The surface this binder covers is largely helical. It offers a patch of proline, leucine and alanine, some aromatic side chains, and charged groups of both signs, with nearby strands and loops completing the site. It belongs to a bacterial RibD domain protein, and the binder is a nanobody of 122 residues. Every structure and every effect on binding described here comes from computation, not from measurement.

The target, which may be one domain of the full protein: MNEAKRPYVVCHMVPSVDGRIVTTNWKLPPSALAEYERTAQTFDADAWMIGRISMEPYAGKARVPSRKVPHPIPRTDFIARRDAESYAIALDPSGKLTWKSSSIDEEHVITVLTEAVSDDYLAFLRSKGVSYLFGGKTDLNLKKVLEKLRKEFGIKKLLLEGGGKINGSFLDADLIDELSVLVAPIADGAMGTPALFDAREGKGPARHLKLVSFEKRRSDLVWLRYKLKR

The starting nanobody: EVQLVESGGRLVRTGGSLRLSCAASGRDVKIILAGWFRQAPGKEREVVAAIDIKFGSAWHADFVKGRFTISRDNAKNTVYLQMNSLKPEDTAVYYCAADDPDNEGDSEYNYWGQGTQVTVSS

Co-folded model of the target and the binder:
């Protein structure tokens, strides 16, 4: 009866002391970013997931051909590969990302879409060998997305790496199991920039956390781990 | 275990350009940080540039800023140092260094190459 239907979700992030997540002006040393990656790897996750804007630097630049496809492409999931050692997942409901390859550093790419995307875009993804899943007609049902990821790709543990609105949406849907935060030695202070959890207009109650561990790490990072109370 | 092999060092004229390469090989290569160091005769070894492998965020020492650029090609497990506007004081043995996720030591880098000689003539 204890059959897991979705991945275990670890939200892994490197916020400032004041909870900001836009690192552009921080000038973090490469060793701090390496420490973020070192701690991420301790989870042995099967996949990592980020939103479209954060994924853009990894996707590369390609043009989507405007060739009209001869038939409508069914809005069924496309599984290009099931046996990758790990996966890179983009939440891209409008189909805005362009891809030069089906992988990022040997991680197979899965993009999560709504059904509203064009046939030309789906044909483009198929031509690149990029897997795609539909999470809904016009909006994403995140629980459904997670269940598909587990069922179709065998993803049992997922690192959710932002941004703040994506993290907030997972929090509101009660889909985060663990929070892993490397607090950077930065007092950001910028007003109006994204926070660690920055979900929309929802007024859901704050979630309570149970401390699992804390550690001082290299580069003055402090690593905090919490589980969500249920 | 990871092996690092530098290449590309040679004699160039002042004002010239040179690109150094550092290829990482071995079983289960998983480097997370790479750097270029240099050591001139009679001087201590000094860090020139560093890059995190996943995100590509680079740092450059002030004495090379605007002239040298570190980069990486993860598909080839290779890190580069593009060296422009070279000066005689850039003459040194250049070393590639890397760190992997399992490094338990106090050093930020647990793998080192054997070095490649760069000589800048007047």
């Amino acid at each position: 009866m204890n059959e897991a239907k979705r991945p275990y979700v670890v939200c892994h992030m490197v916020p400032s002391v004041d909870g900001r997540i836009v690192t552009t002006n921080w000038k973090l040393p490469p060793s701090a970013l390496a420490e973020y990656e070192r701690t991420a790897q301790t989870f042995d996750a099967d996949a990592w997931m980020i939103g479209r804007i954060s994924m853009e630097p990894y996707a590369g630049k390609a043009r989507v051909p405007s060739r009209k496809v001869p038939h409508p492409i069914p809005r069924t999931d496309f599984i290009a590969r099931r046996d990758a050692e790990s996966y890179a997942i983009a939440l891209d409901p409008s189909g805005k990302l362009t891809w030069k390859s089906s992988s990022i550093d040997e991680e197979h790419v899965i993009t999560v879409l709504t059904e509203a995307v064009s046939d030309d875009y789906l044909a483009f993804l198929r031509s690149k060998g990029v897997s795609y899943l539909f999470g809904g007609k016009t909006d994403l049902n995140l629980k459904k997305v997670l269940e598909k990821l587990r069922k179709e790709f065998g993803i049992k543990k997922l690192l959710l790496e932002g941004g703040g609105k994506i993290n907030g949406s997972f929090l509101d849907a009660d889909l985060i199991d663990e929070l892993s935060v490397l607090v950077a030695p930065i007092a950001d202070g910028a007003m109006g920039t994204p926070a660690l959890f920055d979900a929309r207009e929802g007024k859901g109650p704050a979630r309570h956390l149970k401390l699992v561990s804390f550690e001082k790490r290299r580069s003055d990072l402090v690593w905090l781990r919490y589980k969500l109370k249920r | 275990e990871v092996q690092l092999v530098e290449s590309g060092g040679r004699l160039v004229r002042t004002g010239g350009s040179l690109r150094l390469s550092c290829a990482a090989s071995g079983r289960d290569v998983k480097i997370i940080l790479a750097g270029w160091f240099r050591q001139a005769p009679g001087k201590e070894r000094e860090v020139v540039a560093a890059i995190d492998i996943k995100f590509g965020s680079a740092w450059h020492a002030d004495f090379v800023k605007g002239r040298f650029t570190i980069s990486r090609d993860n598909a080839k497990n290779t890190v580069y140092l593009q060296m422009n506007s070279l000066k005689p004081e850039d003459t040194a043995v250049y070393y590639c260094a890397a760190d992997d996720p399992d490094n338990e030591g106090d050093s930020e880098y647990n793998y080192w190459g054997q070095g490649t000689q760069v000589t800048v003539s007047s």

Residues are numbered sequentially along each chain, not by an antibody scheme. In the starting model, all three of the nanobody's binding loops, CDR1, CDR2 and CDR3, reach the target, as does its framework residue Asn74. Each round makes one edit to the working design, the best variant so far, and is judged against it.

Round 1 changes isoleucine 32 to methionine in CDR1, and the result is a large predicted loss. The isoleucine rests against the target's Ala34 and Arg38, whereas with methionine the nanobody cannot be placed reliably. Both side chains are hydrophobic, so the likely issue is shape: a compact, branched group gives way to a longer, more flexible one. Isoleucine stays.

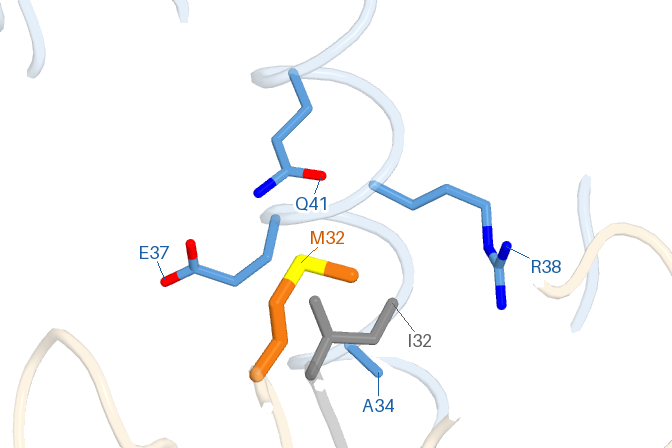
Isoleucine 32 to methionine, with the old side chain in gray, the new one in orange, and the target's Ala34, Glu37, Arg38 and Gln41 in blue. Each close-up shows one of several predicted models, with close polar atoms joined by dashes; the discussion ignores those that don't recur across predictions.

Round 2, phenylalanine 55 to tyrosine in CDR2, is predicted to destabilize the complex severely. The phenylalanine ring lies against the target's Tyr36 and Tyr58, and the variant has no trustworthy bound model. Tyrosine adds only a hydroxyl, which suggests that this spot lacks either the room or a hydrogen-bonding partner for it.

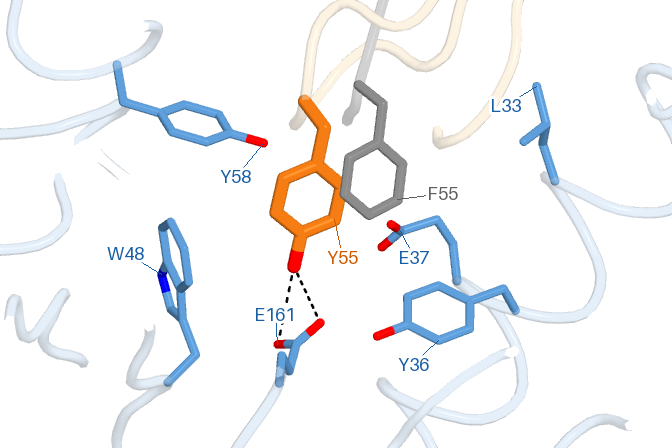
Phenylalanine 55 to tyrosine, among target residues including Leu33, Tyr36, Trp48 and Tyr58.

In round 3, aspartate 52 to glutamate in CDR2 ranks about level with the working design. Aspartate touches the target's Pro30 and Leu33, and the longer glutamate keeps these while reaching Ala34. Elsewhere, the binder's Phe55 loses its packing against the target's Tyr36, as does the binder's Asn74 against the target's Asp105. These shifts may cancel out, and the edit is not kept.

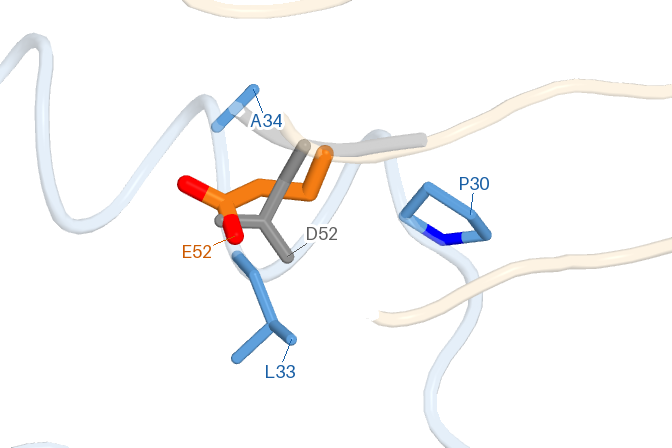
Aspartate 52 to glutamate, beside the target's Pro30, Leu33 and Ala34.

Round 4 takes glycine 105 to tyrosine in CDR3 and ranks far lower. The glycine's backbone makes a hydrogen bond to the target's Arg218, while the tyrosine variant finds no convincing position on the target. Glycine can adopt backbone angles that other residues resist, and the loop may need that freedom to present its backbone to the arginine.

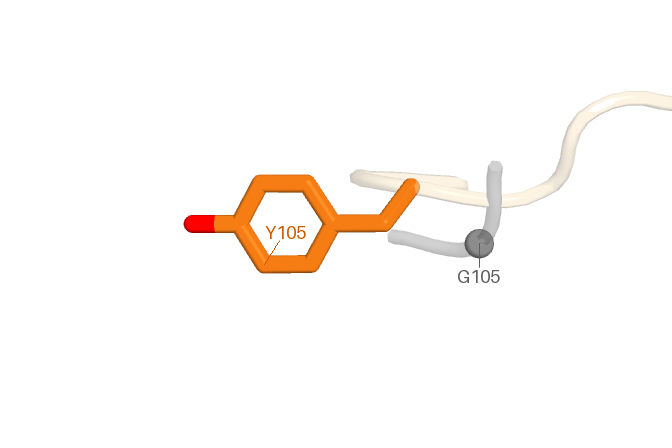
Glycine 105 to tyrosine, with the variant laid onto the earlier design's pose and no target residue near enough to draw.

Aspartate 52 to asparagine, in round 5, is predicted to be very harmful. Where aspartate sits against the target's Pro30 and Leu33, asparagine leaves the whole binding arrangement uncertain. Since glutamate is tolerated and the similarly sized, neutral amide is not, negative charge seems to be what counts. The nonpolar target contacts do not explain why.

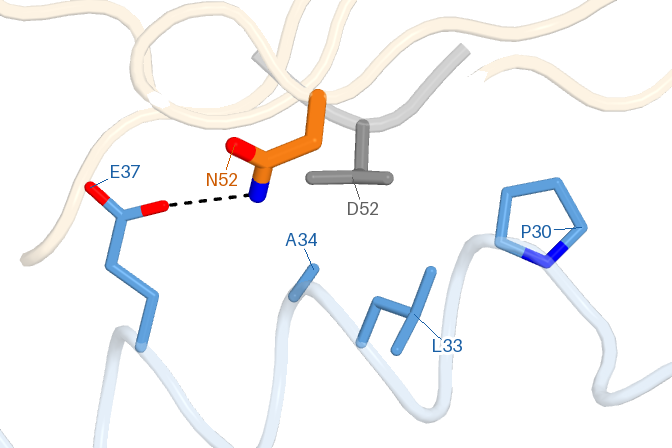
Aspartate 52 to asparagine, with the target's Pro30, Leu33, Ala34 and Glu37.

Round 6 changes serine 107 to aspartate in CDR3, for a predicted gain. Old and new residues alike only graze the target's Arg218, so no new contact accounts for the result. One possibility is attraction between the added negative charge and the arginine, which can act without close contact. Asp107 joins the working design.

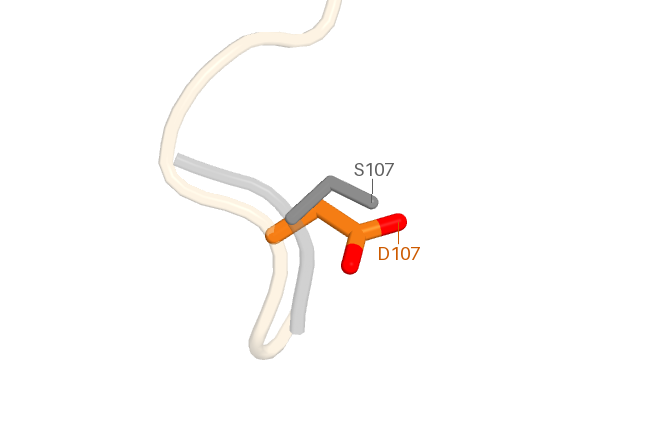
Serine 107 to aspartate, with no target residue close enough to be shown.

In round 7, phenylalanine 55 to isoleucine brings a large predicted loss. In the working design the ring meets the target's Leu33, Tyr36 and Tyr58, but no dependable model of the complex emerges with isoleucine. Being hydrophobic is apparently not enough here, perhaps because a short, branched side chain cannot cover the same surface as a flat ring.

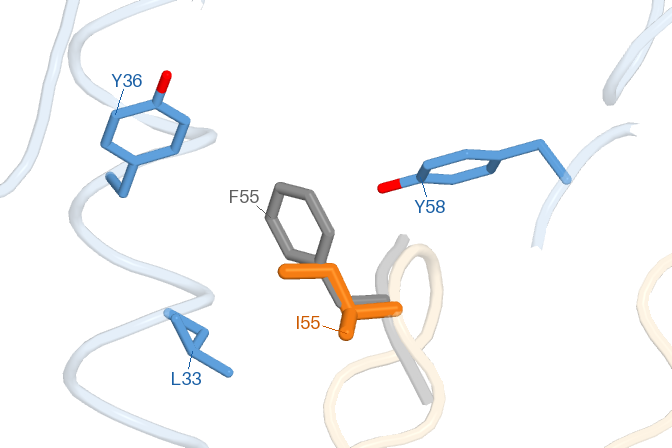
Phenylalanine 55 to isoleucine, overlaid on the earlier design's pose with the target's Leu33, Tyr36 and Tyr58.

Round 8, leucine 33 to lysine in CDR1, is predicted to destabilize the complex greatly. The binder's leucine nestles against the target's Pro30, Ser31 and Ala34, and with lysine the nanobody has no well-defined placement. This small, mostly nonpolar patch has no acid to pair with a lysine, so burying a positive charge there is probably costly.

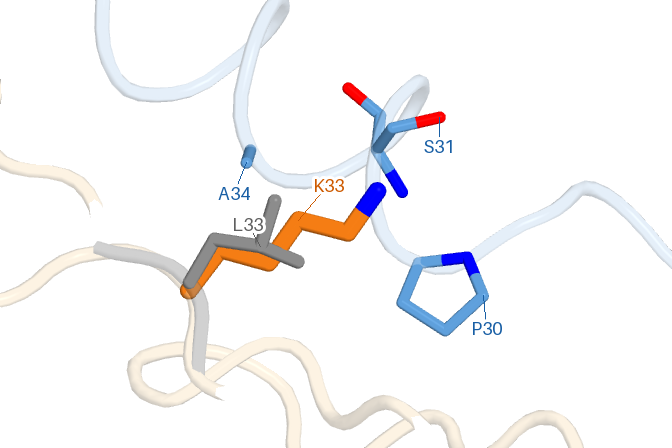
Leucine 33 to lysine, laid onto the earlier design's pose next to the target's Pro30, Ser31 and Ala34.

With glutamate 108 to leucine in CDR3, round 9 ranks far below the working design. At this stage the glutamate forms a hydrogen bond with the target's Ser31. Leucine's side chain cannot do so, and the variant's bound position is unresolved. The lost bond, the lost charge or both could be responsible.

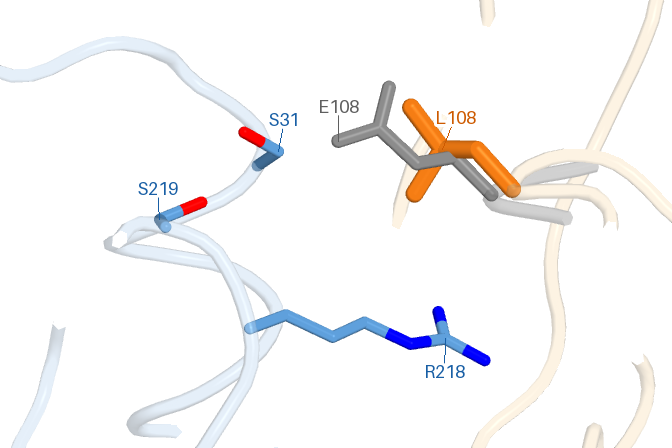
Glutamate 108 to leucine, superimposed on the earlier design's pose with the target's Ser31, Arg218 and Ser219.

Round 10 changes aspartate 100 to serine in CDR3 and is predicted to be harmless, though no real improvement. A backbone hydrogen bond to the target's Arg38 is present before and after. Such a bond can survive a change of side chain, and the aspartate's charge appears dispensable. The working design stays as it is.

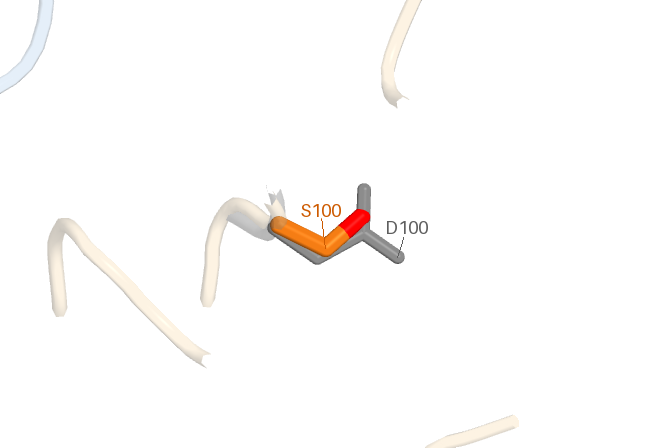
Aspartate 100 to serine, with no target residue within drawing range.

For round 11, aspartate 99 to glycine in CDR3, the predicted loss is large. This aspartate forms salt bridges with the target's Arg38 and Arg218, and without it the model cannot settle on a bound arrangement. Glycine removes the carboxylate that pairs with those arginines and may also loosen the loop. Adjacent aspartates can evidently have very different jobs.

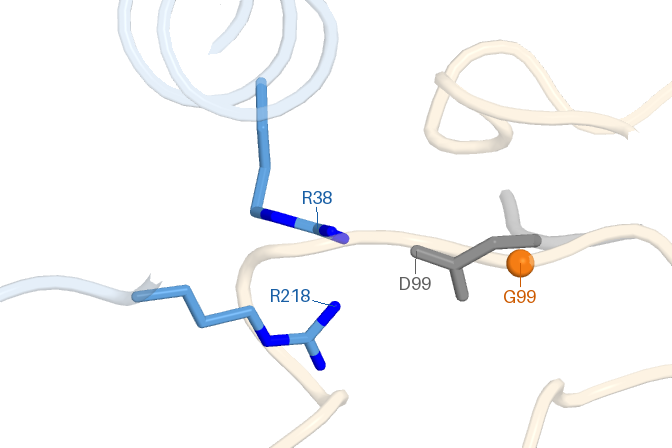
Aspartate 99 to glycine, placed on the earlier design's pose with the target's Arg38 and Arg218.

Round 12 takes lysine 54 to arginine in CDR2 and is predicted to stabilize the complex. Lysine only brushes the target's Glu37, Trp48, Tyr58 and Glu107, whereas arginine forms salt bridges with the target's Glu37 and Glu161. The charge is unchanged, so the benefit probably comes from arginine's longer reach and its broad guanidinium group, which can donate hydrogen bonds in several directions. Arg54 is carried forward alongside Asp107.

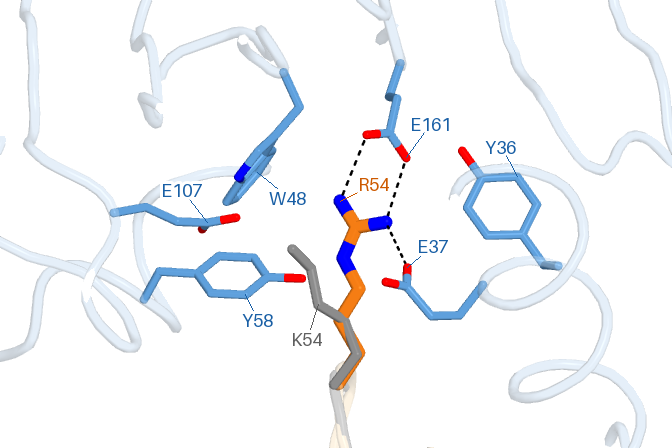
Lysine 54 to arginine, among target residues including Glu37, Trp48, Tyr58, Glu107 and Glu161.

Phenylalanine 55 to methionine, in round 13, ranks much lower. The ring now leans on the target's Leu33 and Tyr36, and replacing it again leaves no reliable picture of the complex. Methionine can often mold itself to a hydrophobic site. Taken with the tyrosine and isoleucine results, this suggests a site that favors a flat ring with no polar tip.

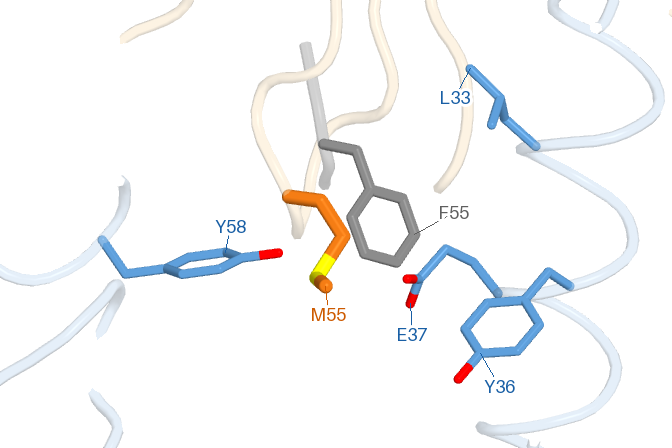
Phenylalanine 55 to methionine, near the target's Leu33, Tyr36, Glu37 and Tyr58.

In round 14, aspartate 100 to threonine is predicted to be helpful. The backbone hydrogen bond to the target's Arg38 persists, so the contacts offer no explanation. Serine also removes the charge and makes little difference, albeit in a design without Arg54. Threonine's branched side chain may therefore be what matters, perhaps by steadying the loop. Thr100 enters the working design.

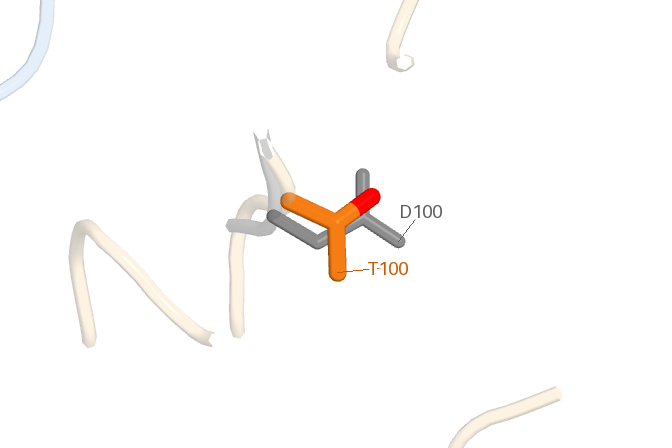
Aspartate 100 to threonine, with no target residue near enough to appear.

Round 15 changes arginine 54 to phenylalanine, at a large predicted loss. The ring does find a place against the target's Tyr36, Glu37 and Tyr58, but the salt bridges to Glu37 and Glu161 are gone. The binder's Asn74 also loses its hydrogen bond and packing with the target's Asp105. Aromatic contact seems a poor trade for charge pairing in this acidic corner.

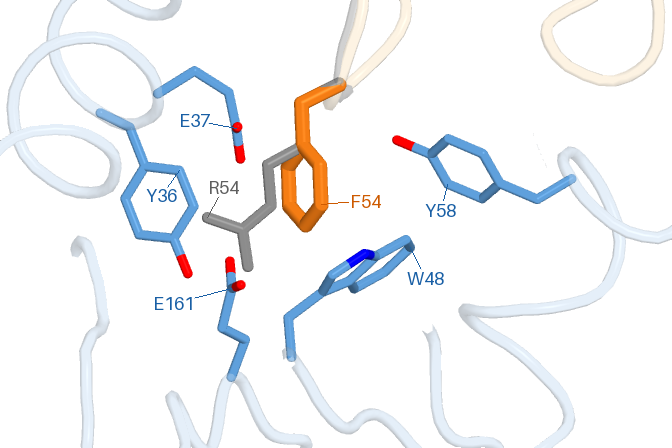
Arginine 54 to phenylalanine, with the old binder laid onto the new pose beside the target's Tyr36, Glu37, Trp48, Tyr58 and Glu161.

Round 16, aspartate 102 to glutamine in CDR3, leaves the ranking essentially unchanged. The aspartate makes only glancing contact with the target's Arg38, and the glutamine has no consistent contact with the target. The side chain probably contributes little at this peripheral position, and the edit is not adopted.

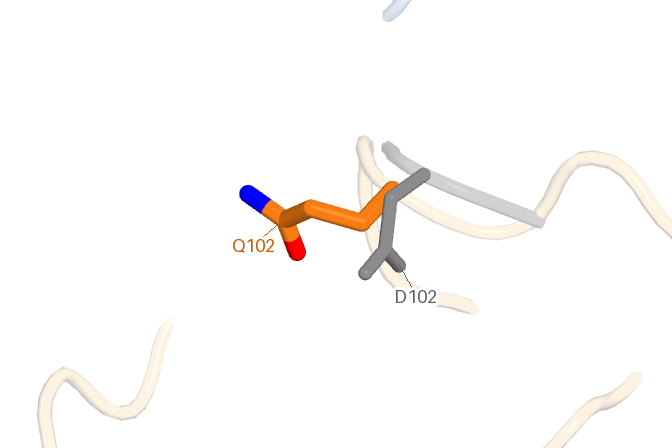
Aspartate 102 to glutamine, with no target residue lying close enough to draw.

In round 17, arginine 54 to lysine ranks lower. The salt bridges with the target's Glu37 and Glu161 give way to faint contacts with its Glu37, Trp48 and Tyr58. This mirrors round 12, now with Thr100 in the binder, and supports the idea that the shape of the charged group matters as well as its sign. Arginine stays.

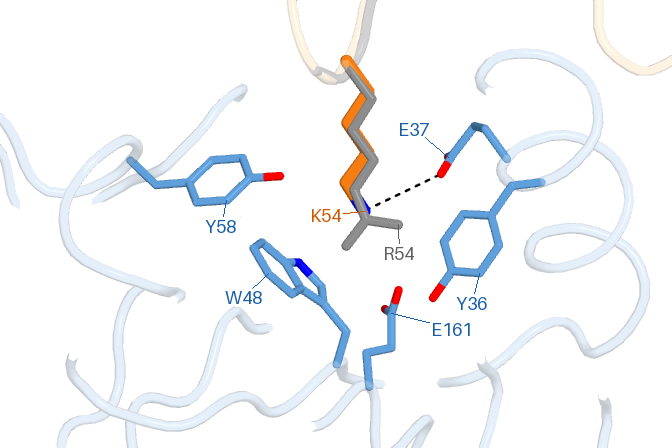
Arginine 54 to lysine, with the target's Tyr36, Glu37, Trp48, Tyr58 and Glu161.

The best design overall is the one from round 14, which combines serine 107 to aspartate, lysine 54 to arginine and aspartate 100 to threonine. It ranks far higher than the starting nanobody, and its interface is predicted with confidence.

Its sequence: EVQLVESGGRLVRTGGSLRLSCAASGRDVKIILAGWFRQAPGKEREVVAAIDIRFGSAWHADFVKGRFTISRDNAKNTVYLQMNSLKPEDTAVYYCAADTPDNEGDDEYNYWGQGTQVTVSS

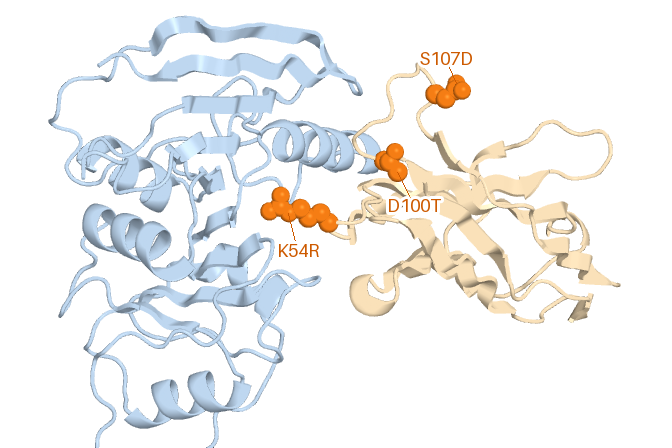
The whole final complex, with the target in pale blue, the binder in pale orange, and the side chains that differ from the start as orange spheres.

Against this target, the predictions favor closely fitted nonpolar side chains along the helical surface. The binder's Ile32 lies against the target's Ala34, Glu37 and Arg38, the binder's Leu33 covers the target's Pro30, Ser31 and Ala34, and the binder's Phe55 meets the target's Leu33 and Tyr36. The nanobody's Ala50 and Trp59 also touch the target's Pro30, and its Asn74 bonds to the target's Asp105, though no edit tests these positions.

Around that packing, the predictions favor matched charges: arginine at binder position 54 for the target's Glu37 and Glu161, and aspartate at 99 for its Arg38 and Arg218. Acidic side chains are also preferred at binder positions 52, 107 and 108, for less certain reasons. CDR3 adds backbone hydrogen bonds to the same target arginines through Thr100, Pro101 and Gly105, with threonine the best of the residues tried at 100.

The changes to avoid, by these predictions, are methionine at 32, a positive charge at 33, bulk at 105, and removal of the charge at 52, 54, 99 or 108. Even seemingly mild swaps deserve caution, above all at binder position 55, where tyrosine, isoleucine and methionine each rank far below the plain phenylalanine ring.